Our target is a GatB/YqeY domain-containing protein, with this sequence: MIIETIKATRLQARKDRNNAVASVLGVIMGELDRRQKHDDESCIKVISSAIDNNKLALEHAQGDHVDILNAENAVLESLLPAKISDSELDTFVSNFVLETGADSMRDMGKLMGALKATGKVFDGGKASALFKLAIGM

We start from a minibinder of 63 residues: SREEDDQRTAAFIAELYKKAERKGNTVRMQEIRAEMEQYGLREPFQHQLREVDAEDARIARRQ

Computed backbone of the complex, before any changes:
């Protein structure tokens, strides 16, 4: 369970007086509590959003802030499960369309539910593009 | 149900829209808006954008 790893990592960061890591994991735990969802899917979503926000902040960060953001992302990335490769994603989306008969943008949510059920990280933009190609858009 | 499926689709598309917005990719943002209009998903899409904006603000505040 990713949530248990988050808790353990935050506890260790507090013992180590690593304020940046303890703080970002506290924010992640707080958001998961607000959603009242601590399953792996929710953990992946919140962790990935934090990573993306840090990457945007890095575009303008200076000095010690660069080191802080990179240290946060190193820990956050270590908490994520394996990523679905581009070829795996292509196969998954093609099979989903063939097996379910999906034929509309309105079916996108069903695809995303199936991808999330794998427990792996995936590129949602690529998944969307592959889906549109598979349904003839 | 259809309403649940539309909200799920809209939620995912709203996440894609926010990623494009963070990168300044206005062409992609316009494409997404046009697609949501074309498929009758404008209202659930706008609802989900408000939810994603609130979530992002909470995560970003710690910085």
């Amino acid at each position: 369970m990713i949530i248990e790893t988050i808790k353990a990592t935050r506890l260790q960061a507090r013992k180590d007086r690593n304020n940046a890591v303890a703080s970002v994991l506290g924010v992640i735990m707080g958001e998961l509590d607000r959603r009242q969802k601590h399953d792996d899917e929710s953990c992946i979503k919140v962790i990935s959003s934090a990573i993306d926000n840090n990457k945007l902040a890095l575009e303008h960060a200076q000095g010690d802030h660069v080191d802080i953001l990179n240290a946060e992302n190193a820990v956050l990335e270590s908490l994520l499960p394996a990523k679905i490769s581009d070829s795996e994603l292509d196969t998954f989306v093609s099979n989903f369309v063939l097996e379910t008969g999906a034929d509309s943008m309105r079916d996108m949510g069903k695809l995303m539910g199936a991808l999330k059920a794998t427990g792996k990280v995936f590129d949602g933009g690529k998944a969307s593009a592959l889906f549109k190609l598979a349904i003839g858009m | 149900s259809r309403e649940e499926d539309d909200q799920r689709t809209a939620a995912f598309i709203a996440e894609l829209y926010k990623k494009a917005e963070r990168k300044g990719n206005t062409v992609r943002m316009q494409e997404i808006r046009a697609e949501m209009e074309q498929y009758g998903l404008r209202e659930p899409f706008q609802h989900q954008l408000r939810e994603v904006d609130a979530e992002d603000a909470r995560i970003a505040r710690r910085q």

Every structure and binding outcome here comes from computation rather than measurement.

Let's see how the binder's three helices sit. On helix 1, D5 and D6 form salt bridges with the target's K110 and R106, T9 hydrogen-bonds to the target's backbone, and F12 lies against its M108 and M112. Helix 2 brings E35 to target K132, and Y39 to target M105 and M137. Helix 3 reaches another patch, around target E31, R34 and R35. This design is our first template, meaning the best design so far, to which each variant is compared.

## Variant 1

We begin with E15->Y and I59->K, which together are predicted to be very harmful. In the template, E15 pairs with target K45 and I59 rests on target A50. The variant has no reliable pose. Losing a salt bridge could be responsible, as could putting a charge at a nonpolar contact.

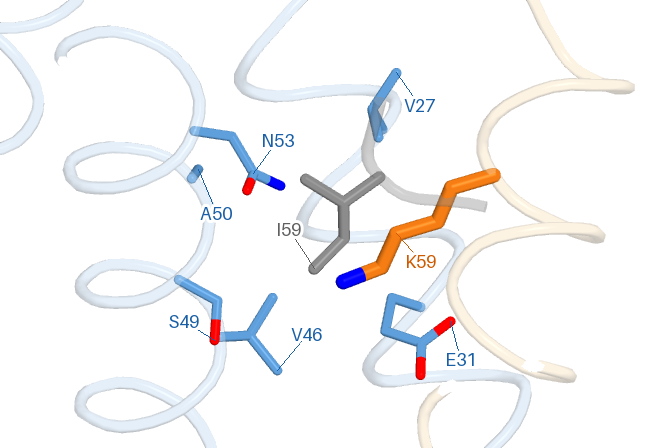
I59->K on the template's pose near target E31, V46 and A50, with the old side chain gray, the new one orange and target residues blue. Dashes in these pictures mark polar contacts in a single prediction; the description keeps to bonds found in a majority of the models.

## Variant 2

L16->N with A60->S is predicted to be harmless. The binder's L16 only grazes target G124, G125 and S128, and its A60 grazes target N53. Neither polar replacement holds a contact, but there is apparently little to lose. With no gain, we keep the template.

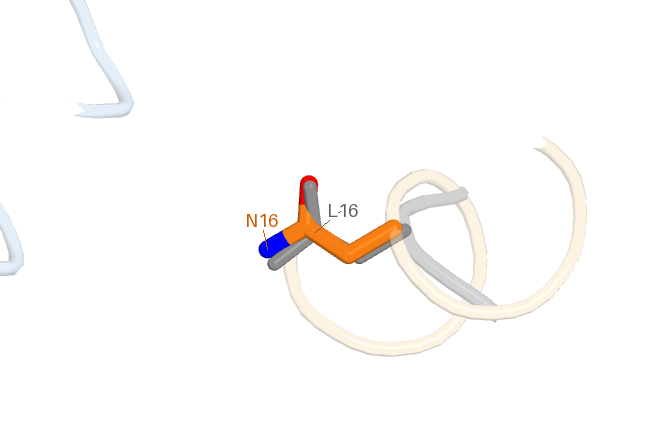
L16->N, with the old binder laid onto the new pose and no target residue near enough to draw.

## Variant 3

Next come R22->E and R58->V, and they are expected to reduce affinity. The template's R22 touches target L56, while its R58 pairs with target E31 and lies against R34. Valine cannot make that salt bridge, though without a trustworthy pose we cannot tell which mutation matters.

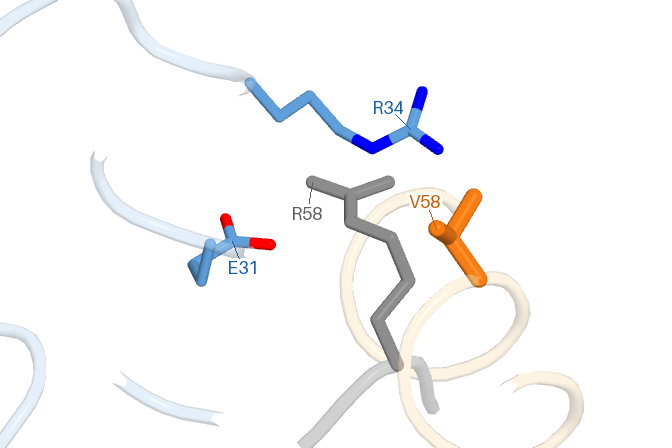
R58->V on the template's pose, beside target E31 and R34.

## Variant 4

Combining D6->T with E55->I is expected to reduce affinity sharply. Both acids form salt bridges in the template, D6 with target R106 and E55 with target R35. Their neutral replacements cannot, which may be why the binder finds no convincing placement.

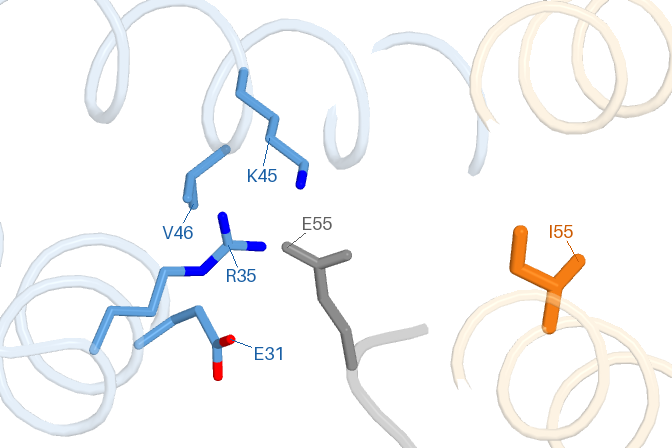
E55->I on the template's pose, among target E31, R35, K45 and V46.

## Variant 5

With R22->N and Q63->H, predicted affinity stays about the same. Binder position 22 lets go of target L56, and position 63 trades a hydrogen bond to target N54 for a light touch on R34. The pose shifts, and new contacts with target M105 and R106 may compensate. R22 looks dispensable, which casts some suspicion on R58->V in variant 3.

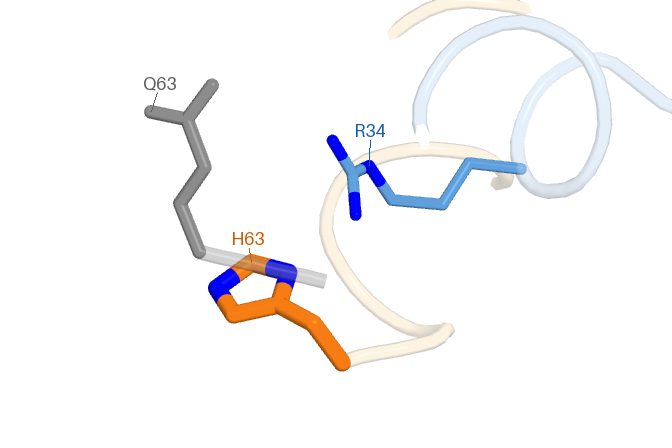
Q63->H near target R34, with the old binder laid onto the new pose.

## Variant 6

Now we shorten two side chains, E55->D and Q63->N, a change predicted to be harmless. The salt bridge to target R35 and the hydrogen bond to target N54 give way to glancing contacts with its K37 and R34. Since the binder can spare E55's bridge, D6->T becomes the likelier problem in variant 4.

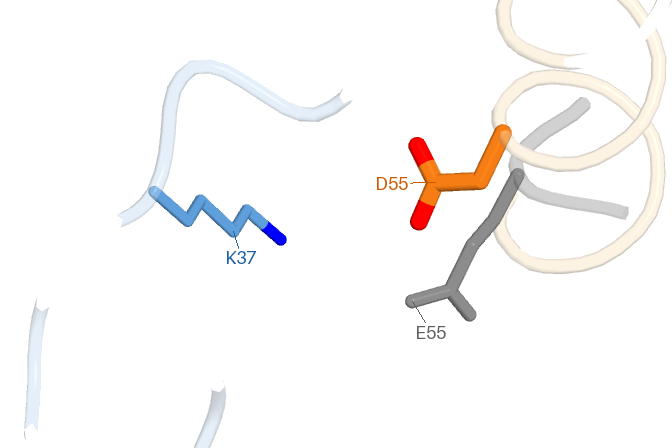
E55->D near target K37, with the old binder laid onto the new pose.

## Variant 7

The pair L41->E and R62->H is predicted to be strongly harmful. In the template, L41 brushes target R106, while R62 lies on target V24 and V27, hydrogen-bonds to N54 and pairs with E72. A shorter, mostly neutral histidine probably cannot do all that, but the pose is uncertain and the new glutamate may also contribute.

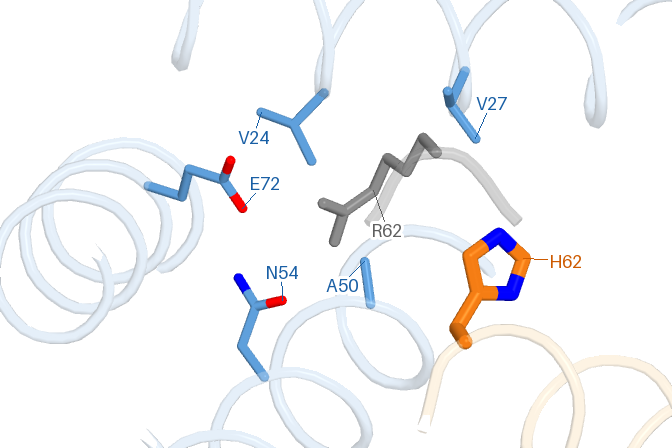
R62->H on the template's pose, among target V24, V27, N54 and E72.

## Variant 8

Here D5->S joins L16->Y, and we expect reduced affinity. Serine lacks the charge that pairs the binder's D5 with target K110, and tyrosine adds bulk beside target G124 and G125. Either could explain why no dependable pose emerges.

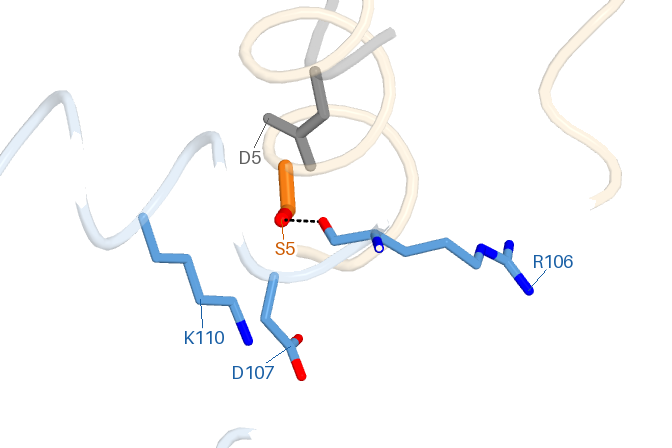
D5->S with target R106, D107 and K110.

## Variant 9

Two alanine mutations, R8->A and V52->A, are expected to enhance affinity greatly. Binder position 8 touches target G109 before and after, while position 52 has no stable contact either way. Plausibly, removing a positive charge near target K110 lets helix 1 settle, although neither mutation is tested alone.

The pose shifts: the binder's E35, L41 and I59 now lean on target M105, R106 and R35, respectively, while its R22 leaves target L56 and its E55 moves away from the like-charged target E31. Both mutations go into our new template.

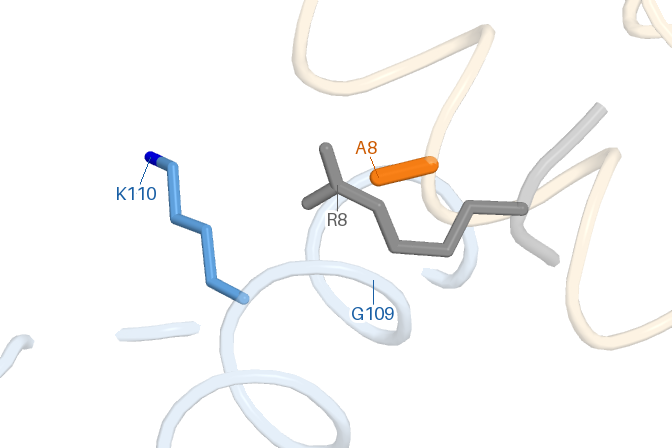
R8->A with target G109 and K110.

## Variant 10

On that template, T9->V with L41->K is predicted to be very harmful. The binder's T9 hydrogen-bonds to the backbone of target R106 and G109, and valine, though similar in size, has no hydroxyl. Lysine, meanwhile, puts a positive charge where leucine rests against target R106. Both are plausible costs, but we have no firm pose to check.

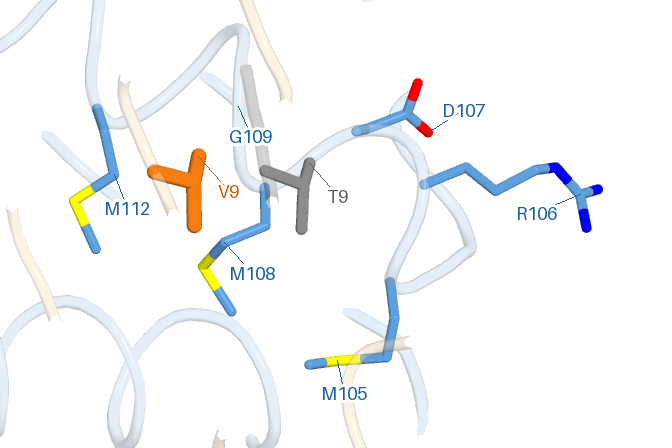
T9->V with target M105, R106, M108 and G109.

## Variant 11

D5->E and Y39->L are expected to reduce affinity. The longer acid keeps the bridge to target K110 but comes close to the negative D107. The leucine keeps target M105 and gains R106, yet loses M137. As the pose shifts, the binder's I13 and E35 also leave target M105. Repulsion and poorer coverage of the methionines may outweigh the contacts gained.

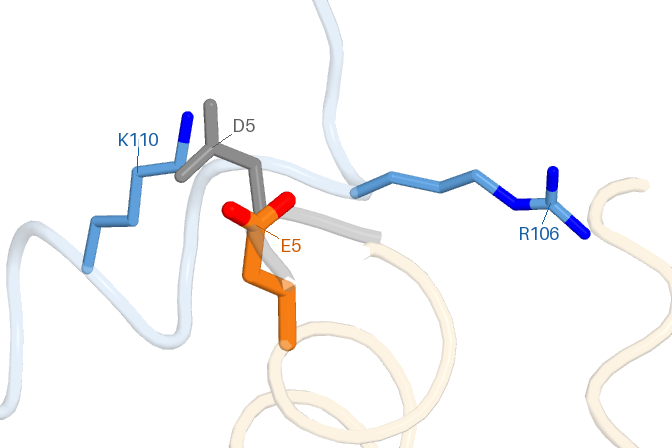
D5->E with target R106 and K110.

## Variant 12

Removing two charges, through K19->A and E55->A, is predicted to be harmless. In this template K19 has no lasting contact and E55 only skims target R35. The alanines do similarly little, with A55 just reaching target E31. The pose adjusts without a clear benefit, so the template stands.

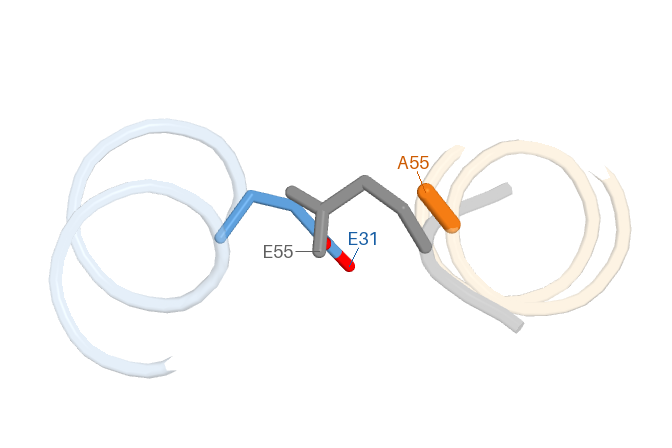
E55->A near target E31, with the old binder laid onto the new pose.

## Variant 13

For D5->R with F12->I, we expect a large drop in affinity. Arginine turns the attraction to target K110 into likely repulsion. Isoleucine puts a branched side chain where a flat ring lies across target M108, M112, G124 and S128. No credible pose remains, and we cannot separate the two effects.

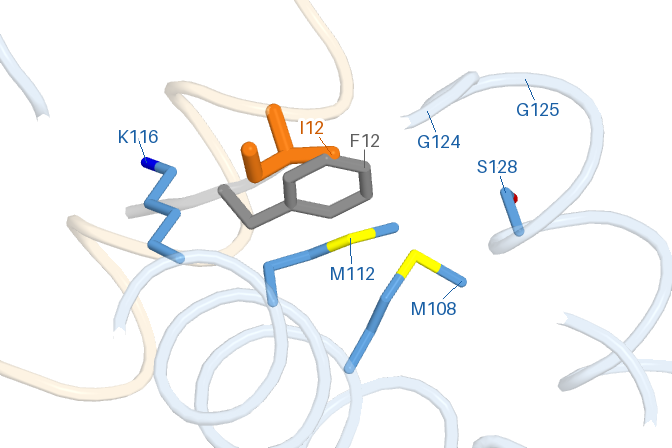
F12->I with target M108, M112, G124 and S128.

## Variant 14

F12->L together with E35->W is predicted to be severely harmful. Leucine reshapes that same contact with target M108 and M112. Tryptophan replaces an acid that touches target M105 and pairs with K132, so lost charge or added bulk could matter too. The binder's placement is again unresolved.

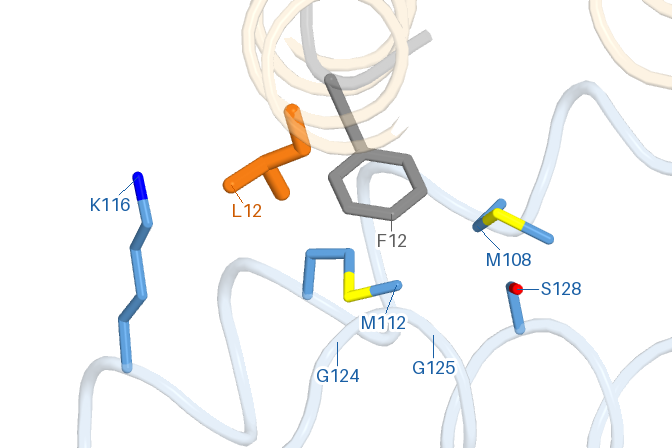
F12->L with target M108, M112, G124 and S128.

## Variant 15

Now take A14->V and R62->N, which are predicted to be helpful. Binder position 14 holds no target contact in either form. At position 62, asparagine keeps the hydrogen bond that this template's arginine makes to the backbone of target R34, but releases Q36. The binder's R58 then hydrogen-bonds to target Q36 and the R35 backbone, perhaps because its smaller neighbor leaves room. We carry both mutations forward.

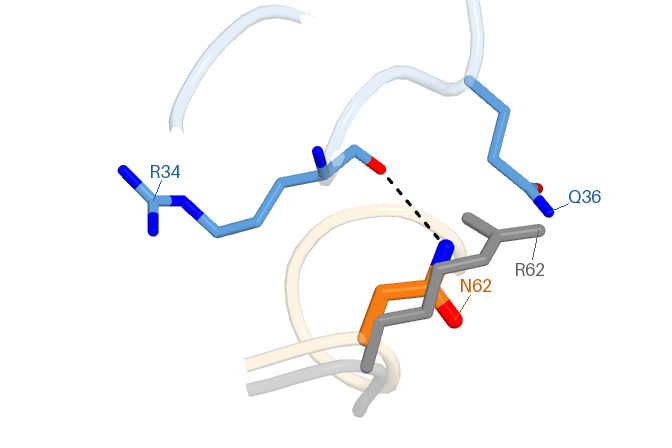
R62->N with target R34 and Q36.

## Variant 16

F12->A paired with L41->F is expected to enhance affinity. Of the old ring's target contacts, alanine keeps only M112, while the new phenylalanine covers target M105 as well as R106. The binder's T9 gains a hydrogen bond to the target's M105 backbone and its L16 settles on target G124, although its I13 loses target M105.

So position 12 does not need a ring in this setting. A small residue there may let helix 1 approach differently, and an aromatic face at 41 suits methionine and arginine side chains. The credit belongs to the pair, and both enter the template.

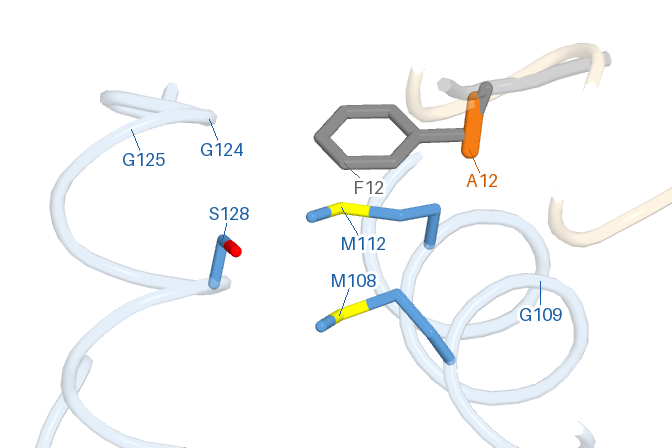
F12->A with target M108, M112, G124 and S128.

## Variant 17

Making R2->E and E35->Y is predicted to be highly harmful. The template's R2 lies against target R106 despite their like charges, so an acid looks reasonable there. But tyrosine removes E35's salt bridge with target K132, as tryptophan does in variant 14. That shared loss is the natural suspect, though no reliable pose confirms it.

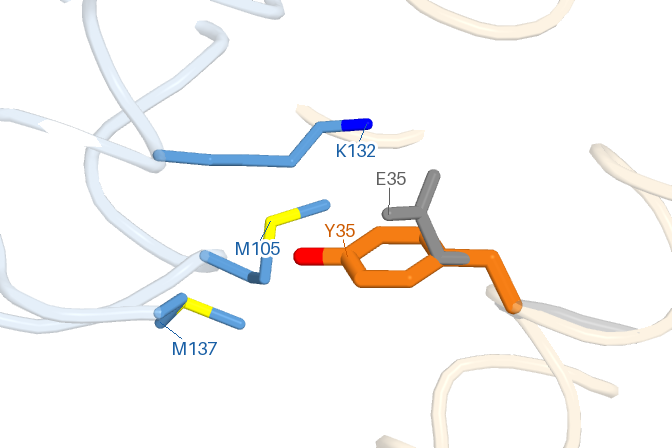
E35->Y on the template's pose, near target M105, K132 and M137.

## Variant 18

With E15->Y and I59->R, affinity is expected to fall steeply. In the template, E15 pairs with target K116, and I59 lies along target R34 and R35, where another arginine could be repelled. The variant cannot be placed with confidence. As in variant 1, we remove an acid and add a positive charge together, so the blame stays undivided.

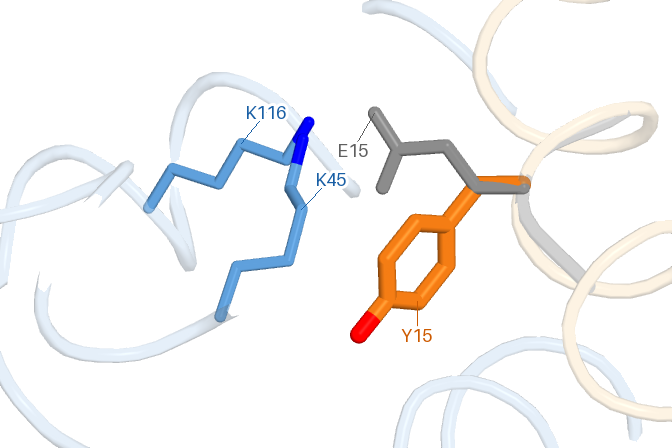
E15->Y on the template's pose, near target K45 and K116.

## What the target wants

Our best design is variant 16, which carries R8->A, F12->A, A14->V, L41->F, V52->A and R62->N and is predicted to bind far better than the start.

Here is its sequence: SREEDDQATAAAIVELYKKAERKGNTVRMQEIRAEMEQYGFREPFQHQLREADAEDARIARNQ

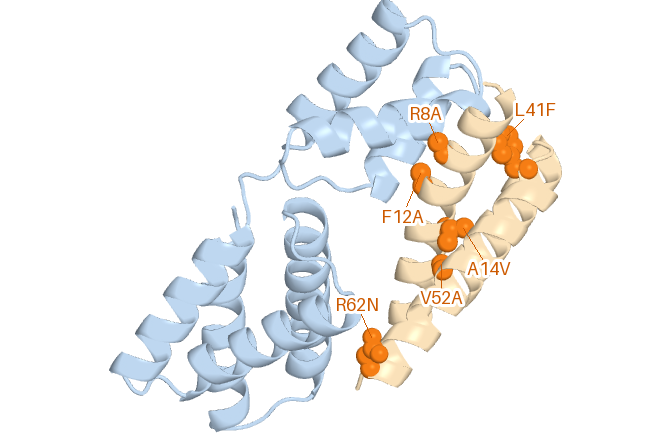
The final complex, with the target pale blue, the binder pale orange and side chains that differ from the start as orange spheres.

Because mutations come in pairs, our lessons about single positions are inferences. The predictions favor a binder that meets this target's positive residues with acids: D5 for target K110, D6 for R106, E15 for K116 and E35 for K132. They also favor a hydroxyl at binder position 9 to hydrogen-bond with the target's backbone, and aromatic residues at 39 and 41 over the target's M105 region, alongside small residues at 8 and 12. Toward the end of helix 3, they favor a nonpolar residue at 59 and a compact hydrogen-bonding one at 62, both against target R34.

Binder positions 19, 22, 55 and 63 appear more forgiving. What the predictions advise against is removing the key acids or the T9 hydroxyl, and putting charge at binder positions 41 or 59.